The target was a YhcH/YjgK/YiaL family protein from Pygmaiobacter massiliensis. Its site was a patch of strands and adjoining loops, mixing charged and hydrophobic side chains, and the binder was an antibody Fv. All structures and changes in binding here were computed, not measured.

Target: MILDNIAHRDSYRQMADLTQVLEYMAEQTVQTMPEAPMQLREGEVFVNPARFTTKPLEECRFELHRNFADVHYILEGSETIIVADIAETTETTPYNQTQDISFATCTKGVVCTLYPGDFLVCFPQDAHRVGIMQNAPAPVKKLIGKIKM

Starting Fv: VH: QVQLVQSGGEVKKPGASVKVSCKASGYTFRVYDLSWVRQAPGQGLEWMGWIDPFEDETNYEQKFQGRVTMTTDTSTGTAYMELRSLTSDDTAVYYCARDDTDDGTFTYFYDIYVWGQGTTVTVSS VL: DIQLTQSPDSLAVSLGERATINCKSSQSVINPFTWQFNVAWYQQKPGQPPKLLIYWIDFQASGVPDRFSGSGSGTDFTLTISSLQAEDVAVYYCQQDYRRSLTFGGGTKVDIK

Computed backbone of the complex, before any changes:
Amino acid sequence: MILDNIAHRDSYRQMADLTQVLEYMAEQTVQTMPEAPMQLREGEVFVNPARFTTKPLEECRFELHRNFADVHYILEGSETIIVADIAETTETTPYNQTQDISFATCTKGVVCTLYPGDFLVCFPQDAHRVGIMQNAPAPVKKLIGKIKM
Amino acid sequence: QVQLVQSGGEVKKPGASVKVSCKASGYTFRVYDLSWVRQAPGQGLEWMGWIDPFEDETNYEQKFQGRVTMTTDTSTGTAYMELRSLTSDDTAVYYCARDDTDDGTFTYFYDIYVWGQGTTVTVSS
Amino acid sequence: DIQLTQSPDSLAVSLGERATINCKSSQSVINPFTWQFNVAWYQQKPGQPPKLLIYWIDFQASGVPDRFSGSGSGTDFTLTISSLQAEDVAVYYCQQDYRRSLTFGGGTKVDIK
Repeated sequence: MILDNIAHRDSYRQMADLTQVLEYMAEQTVQTMPEAPMQLREGEVFVNPARFTTKPLEECRFELHRNFADVHYILEGSETIIVADIAETTETTPYNQTQDISFATCTKGVVCTLYPGDFLVCFPQDAHRVGIMQNAPAPVKKLIGKIKM
Repeated sequence: QVQLVQSGGEVKKPGASVKVSCKASGYTFRVYDLSWVRQAPGQGLEWMGWIDPFEDETNYEQKFQGRVTMTTDTSTGTAYMELRSLTSDDTAVYYCARDDTDDGTFTYFYDIYVWGQGTTVTVSS
Repeated sequence: DIQLTQSPDSLAVSLGERATINCKSSQSVINPFTWQFNVAWYQQKPGQPPKLLIYWIDFQASGVPDRFSGSGSGTDFTLTISSLQAEDVAVYYCQQDYRRSLTFGGGTKVDIK
């Protein structure tokens, strides 16, 4: 996994697809946030908008992707994401190939709290429990980059 | 366990109003929208609207605009749907449902999973 | 506004045979990684609320038997019951989400032949 701030995006210039996602994200504000998925390279590199209310930990699930890495980037609000190695997880659903997702449980993980400008890269080995509140449920506006592996 | 328990059936006259309650339990009430769906006898499902208890925001289907009011009481975890100016065409079973169709990505969405038991409203002269 | 057209209105299928229910949307779903449209399928038995079977086109809900599957793309979506059982006699509805407004199909009644 990679946890960093958009201001340091130049440190990742050797990773072409990640750089493309981060440069797009750096250009966005809450007012310019897309209404629908933005294709940067059709079906291979794209950015999904997300607007949701954060939830208590027990209502959030670990998710796994096999074919894409995630880039989570906060525009407004805050979100806690717990990251665990896939080897430490127990899958609770079959892998869905169309949606590139399965869900899992895990008792371990690294707690990452993201504020506006922060980004978190989750590779296929990085199971991630998303949508977790800080102290109380609160709205979040974010971008989720998808990079085909 | 997540549950939605609705108020009992009602018989109304044309021109009256009805207010159906939906008591939620087993989850954090404010973080999920609630949809109302009705079903007339022998007919299909008809979405009426949703309420967001966090933002105190509503979205009503155009057919019901001006006749429906959806509210919540977050202290009791209860949602309400009031339908005014009733006609015989409003005779139906009314369901509340926890609506997980928020404006997120696939990651945060899974559809309407939890339904109330339904409330029968009969409108007859 | 989205319109959902289900076909057939009713069908009768022998026990153990395949049942196929179609749902056609007035607007296309372009990419399975987009969230613009969430297509779901519900089962409803008399006197009961609807029960979720399939969401996100082909994702099976918890506790739903393996014989239920969803498929489709664009404007055309299908619910398949691979081997009909007696307990599958019900009305089936498709549902789509567009701009936070929900639309249900007209329903398909499934009976045993």

Numbering runs sequentially along each chain, not by an antibody scheme. At the start, heavy CDR-H1 lay against target K55, P56 and E59, CDR-H3 reached toward target F52 and V130, and light CDR-L2 met the target stretch from N96 to F103. Each mutant was compared with the reference, meaning the best design up to then.

The first mutant paired heavy T105→G with T107→D in CDR-H3 and was predicted to boost binding. T105 had rested on target N48 and I144, whereas glycine made no lasting contact. D107 put a negative charge beside target E63, where threonine had packed. Neither change explained the gain, but this became the reference.

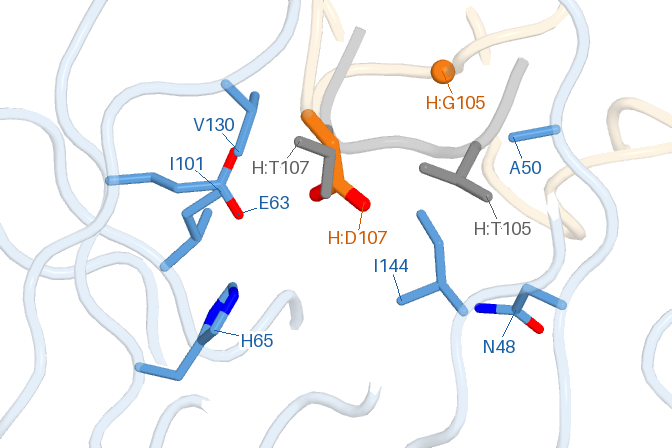
Heavy T105→G and T107→D near target N48, E63 and I144, with old side chains gray, new ones orange and target residues blue. The close-ups each come from a single predicted structure, whose polar contacts are dashed; some don't hold up in repeat predictions, and the text doesn't count them.

Heavy T28→S and D103→P, together with light F59→M, were expected to give a weaker binder. Proline has no amide hydrogen, and the backbone hydrogen bond from heavy 103 to target R51 disappeared. Light M59 kept only target N96, where phenylalanine had also covered Q99, I101 and F103. Heavy S28 still bonded to target E59 but left P56, and the pose shifted.

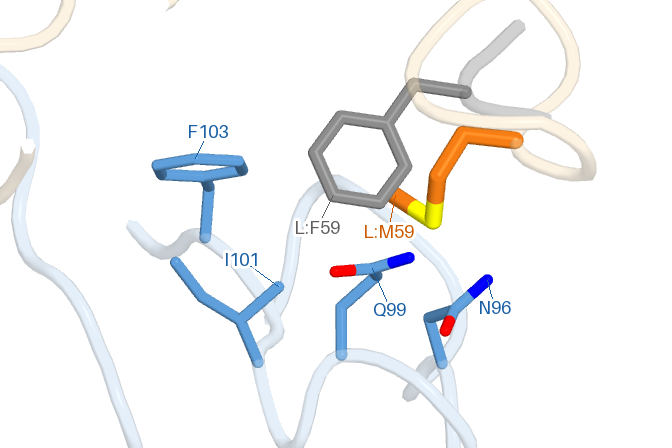
Light F59→M with target N96, Q99, I101 and F103.

Three CDR-H1 swaps, heavy Y27→R, T28→K and Y32→E, were predicted to diminish binding sharply. The old residues had lain along target K55, P56 and E59. The new charges might seem complementary to that patch, but the mutant could not be placed reliably, so its contacts were unknown.

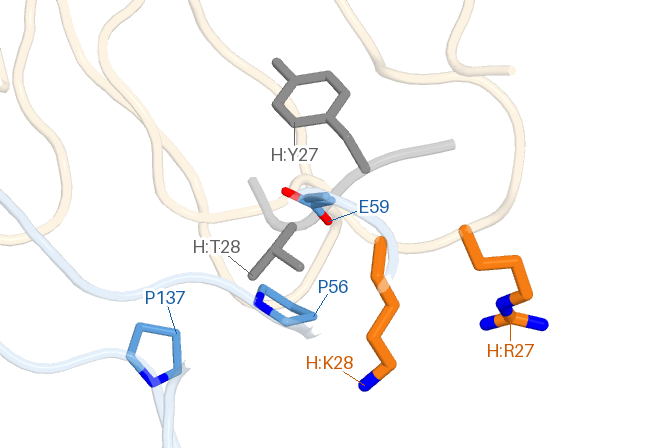
Heavy Y27→R and T28→K, laid onto the earlier pose, near target P56 and E59.

With heavy Y32→H, D103→T and D107→N, a weaker binder was expected. H32 traded packing on target K55 for a hydrogen bond to E59, and T103 lost the backbone bond to target R51. N107 removed the like-charge pairing with target E63, but any relief was apparently outweighed.

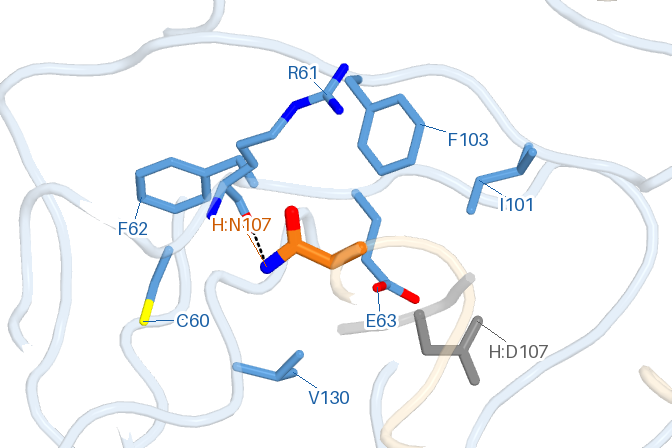
Heavy D107→N near target R61 and E63.

Light P32→F, Y55→F and F59→H were predicted to diminish binding. F32 only grazed target Q99, and framework residue F55 lost tyrosine's faint contact with target R61. H59 hydrogen-bonded to target N96 but gave up Q99, I101 and F103. Despite new heavy-chain contacts elsewhere, this suggested that the hydrophobic patch preferred phenylalanine's larger nonpolar face.

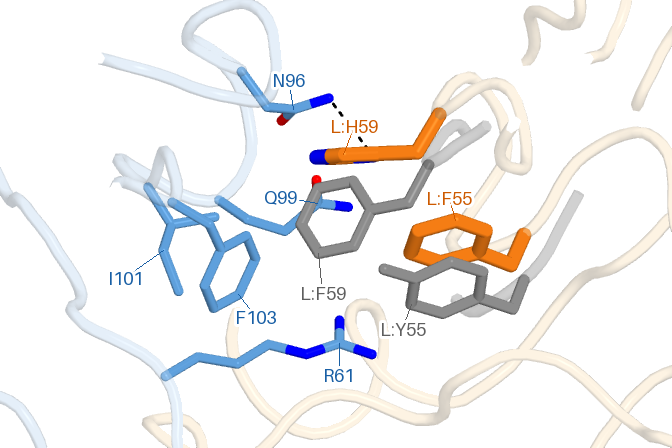
Light F59→H and Y55→F with target R61, N96, I101 and F103.

Combining heavy Y32→G with light F33→Y gave what was expected to be a much weaker binder. Glycine left nothing to lie against target K55, while light Y33, previously without a stable partner, merely brushed target E35 and P49. Losing the heavy-chain ring was the likelier cause, though it was not tested alone.

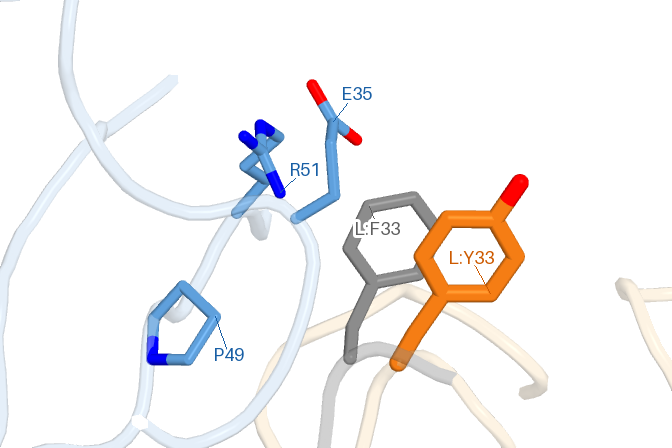
Light F33→Y near target E35, P49 and R51.

Light F33→V and D58→Q were predicted to diminish binding greatly. V33 found target P37, and the longer Q58 bonded to the backbone of target Y95 instead of to N96. The pose moved, costing the heavy chain contacts with target R51, R61 and P137, which probably mattered more than the local gains.

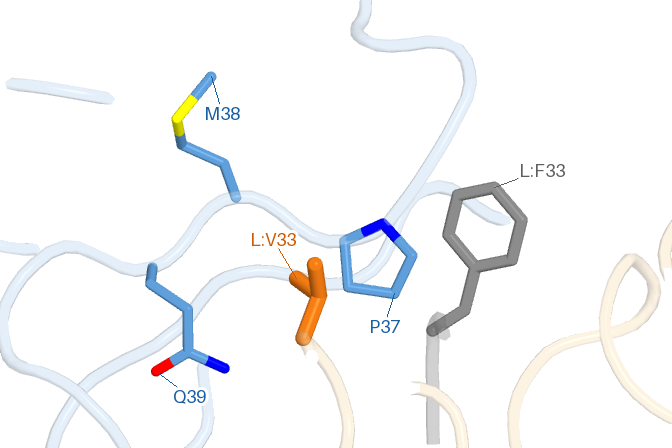
Light F33→V near target P37, with the old binder laid onto the new pose.

A mutant carrying heavy V31→S, heavy F54→L and light N31→F was expected to be a stronger binder. Heavy S31 gave up valine's packing on target T53 and P137, but stayed on K55 and hydrogen-bonded to the T54 backbone, a good use for a small hydroxyl. Heavy L54 kept target T53, P137 and A138, losing P139. Light 31 had no persistent contact before or after. All three were carried forward.

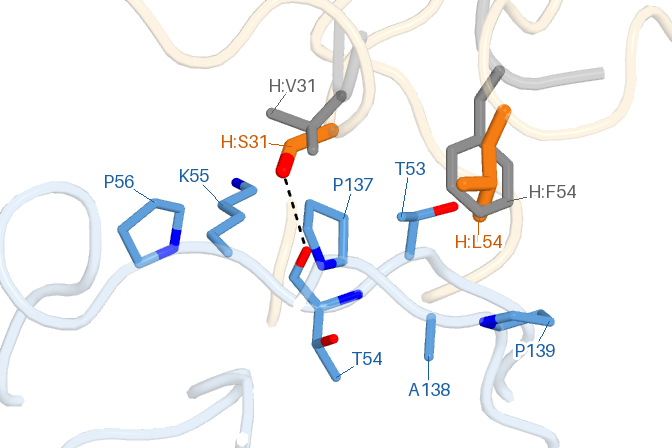
Heavy V31→S and F54→L with target T53, T54, K55 and P137.

On its own, heavy T28→S was predicted to boost binding. Serine kept the packing on target P56 and the backbone bond to E59, though not the other bond to E59. Meanwhile, light F31 settled onto target A36 and P37, which may have supplied the gain. The swap was kept, and its earlier poor showing probably reflected its companions or the different background.

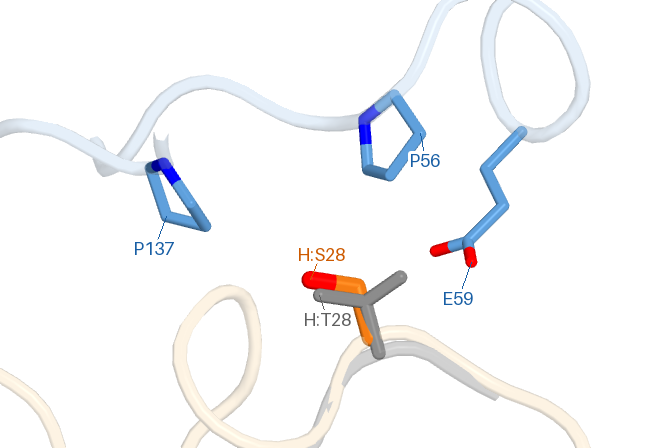
Heavy T28→S beside target P56 and E59.

Heavy Y27→H, heavy S28→L and light W56→T were expected to make a far weaker binder. Heavy H27, like tyrosine, hardly reached the target, and light T56 preserved the backbone bond to target Q99. Heavy L28 packed on target P56 and E59 without the backbone bond, and heavy S31 lost its bond to target T54. The bulkier leucine may have unseated CDR-H1.

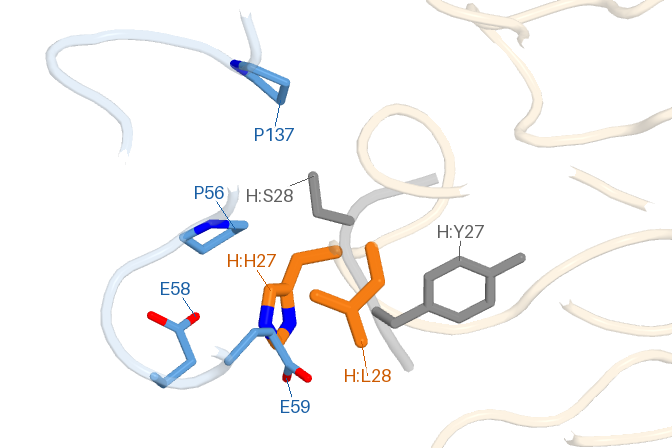
Heavy S28→L and Y27→H near target P56 and E59.

Binding was predicted to get a boost from heavy F106→I with light Q36→G and V39→L. The branched I106 added target F103 to the existing I101 contact. Neither light position held the target before or after, so any effect there was presumably indirect. Heavy F109 also gained a backbone bond to target R61, and heavy Y110 packed on K55. This became the reference.

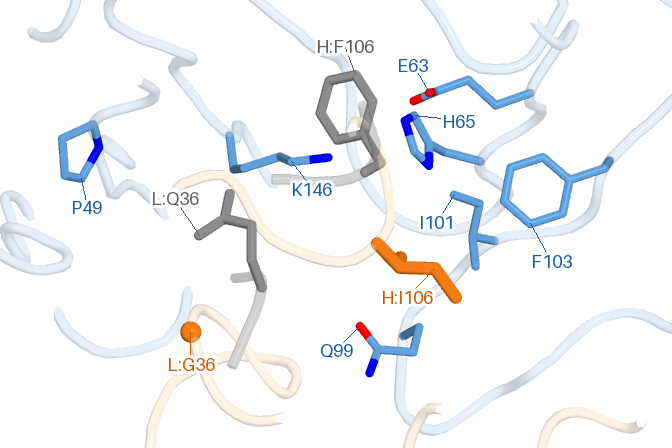
Heavy F106→I and light Q36→G, with target residues including I101 and F103.

Heavy L54→F plus D100→F was predicted to diminish binding. F54 simply exchanged target P137 for P139. F100, however, forfeited the salt bridge to target K55 and gained nothing, and heavy D103 lost its salt bridge to target R51. The missing charge pairs seemed the best explanation.

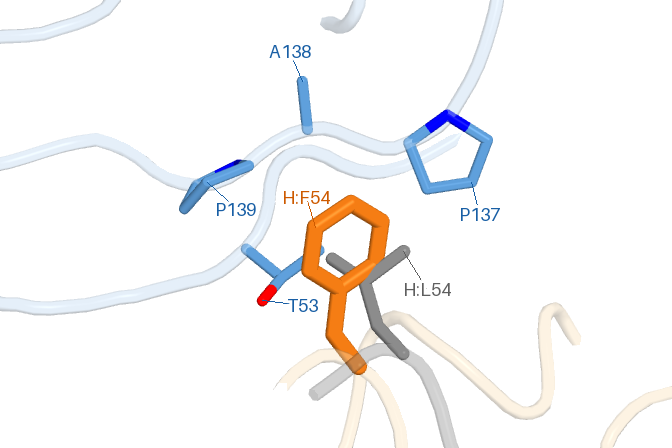
Heavy L54→F against target T53, P137, A138 and P139.

A weaker binder was expected from heavy L54→V, I106→Y and Y110→Q. Valine appeared too short to maintain leucine's packing around target T53, P137 and A138. Y106 lost target F103 while bonding to the Q99 backbone, and Q110 traded packing on target K55, C60 and R61 for a bond to the E59 backbone. The new hydrogen bonds apparently did not repay the lost packing.

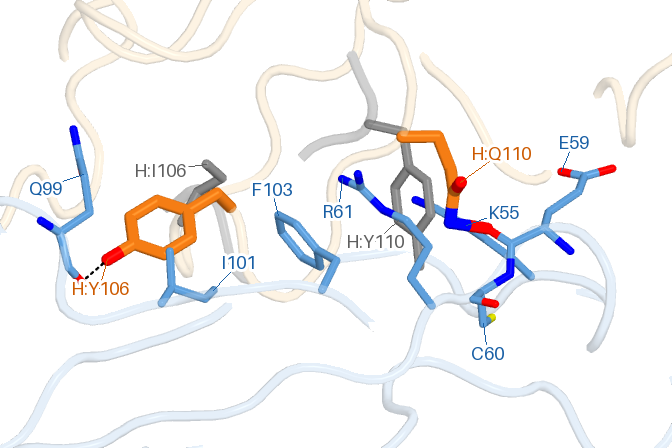
Heavy I106→Y and Y110→Q near target K55, E59, R61, Q99 and F103.

Heavy R30→L, heavy Y108→Q and light T34→L were predicted to boost binding. Heavy L30 stayed on target P137, and light L34 stayed on target Q99 without the former backbone bond. Heavy Q108 abandoned tyrosine's packing around target F52, V130 and I144 and its bonds to E79 and K142, resting on K55 instead. Those losses would not explain a gain, but heavy T101 and D103 formed new bonds to the backbone of target T53 and R51, so CDR-H3 may have seated better. These swaps were kept.

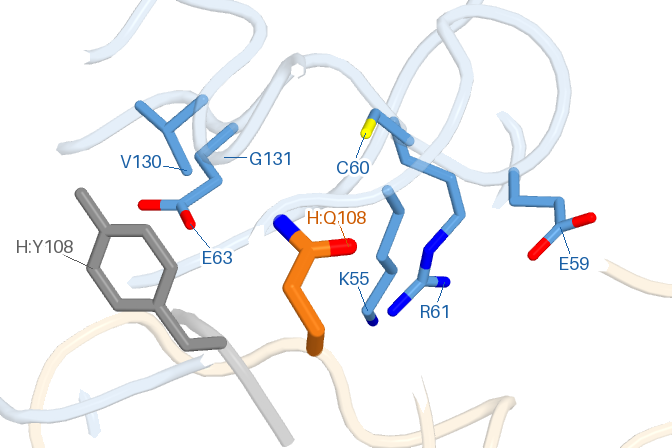
Heavy Y108→Q with target K55, V130 and G131.

That mutant was the best overall, with a confidently modelled interface, and was expected to be a much stronger binder than the start.

Final Fv: VH: QVQLVQSGGEVKKPGASVKVSCKASGYSFLSYDLSWVRQAPGQGLEWMGWIDPLEDETNYEQKFQGRVTMTTDTSTGTAYMELRSLTSDDTAVYYCARDDTDDGGIDQFYDIYVWGQGTTVTVSS VL: DIQLTQSPDSLAVSLGERATINCKSSQSVIFPFLWGFNLAWYQQKPGQPPKLLIYWIDFQASGVPDRFSGSGSGTDFTLTISSLQAEDVAVYYCQQDYRRSLTFGGGTKVDIK

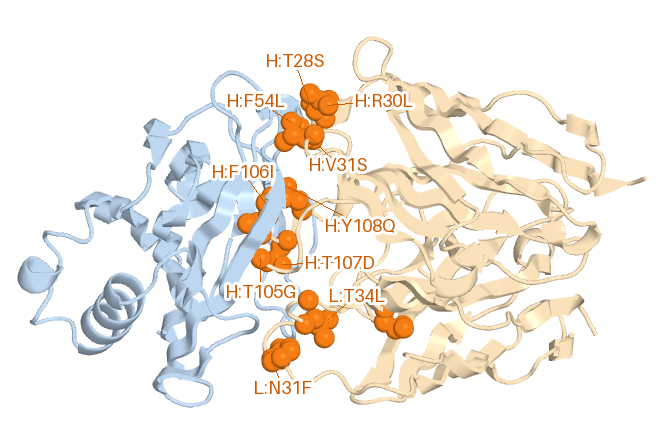
The final complex, target pale blue and binder pale orange, with side chains that differ from the start as orange spheres.

Since most swaps came in groups, preferences at single positions remained inferences. Around target K55, P56 and E59, the predictions favored small hydroxyl residues at heavy 28 and 31, tyrosine at heavy 32 and aspartate at heavy 100. They also favored heavy D103 to pair with target R51 through both charge and backbone, and aliphatic residues at heavy 54, against target T53 and A138, and at heavy 106, finally against target F52 and V130. On the light chain, they favored D58 at target N96, F59 over target I101, and CDR-L1 aromatics around target P37 and F46.

They disfavored mutants that put bulky or charged residues at heavy 28, removed the heavy 32 tyrosine, broke the links to target K55 or R51, or traded broad packing at light 59 or heavy 110 for a lone hydrogen bond.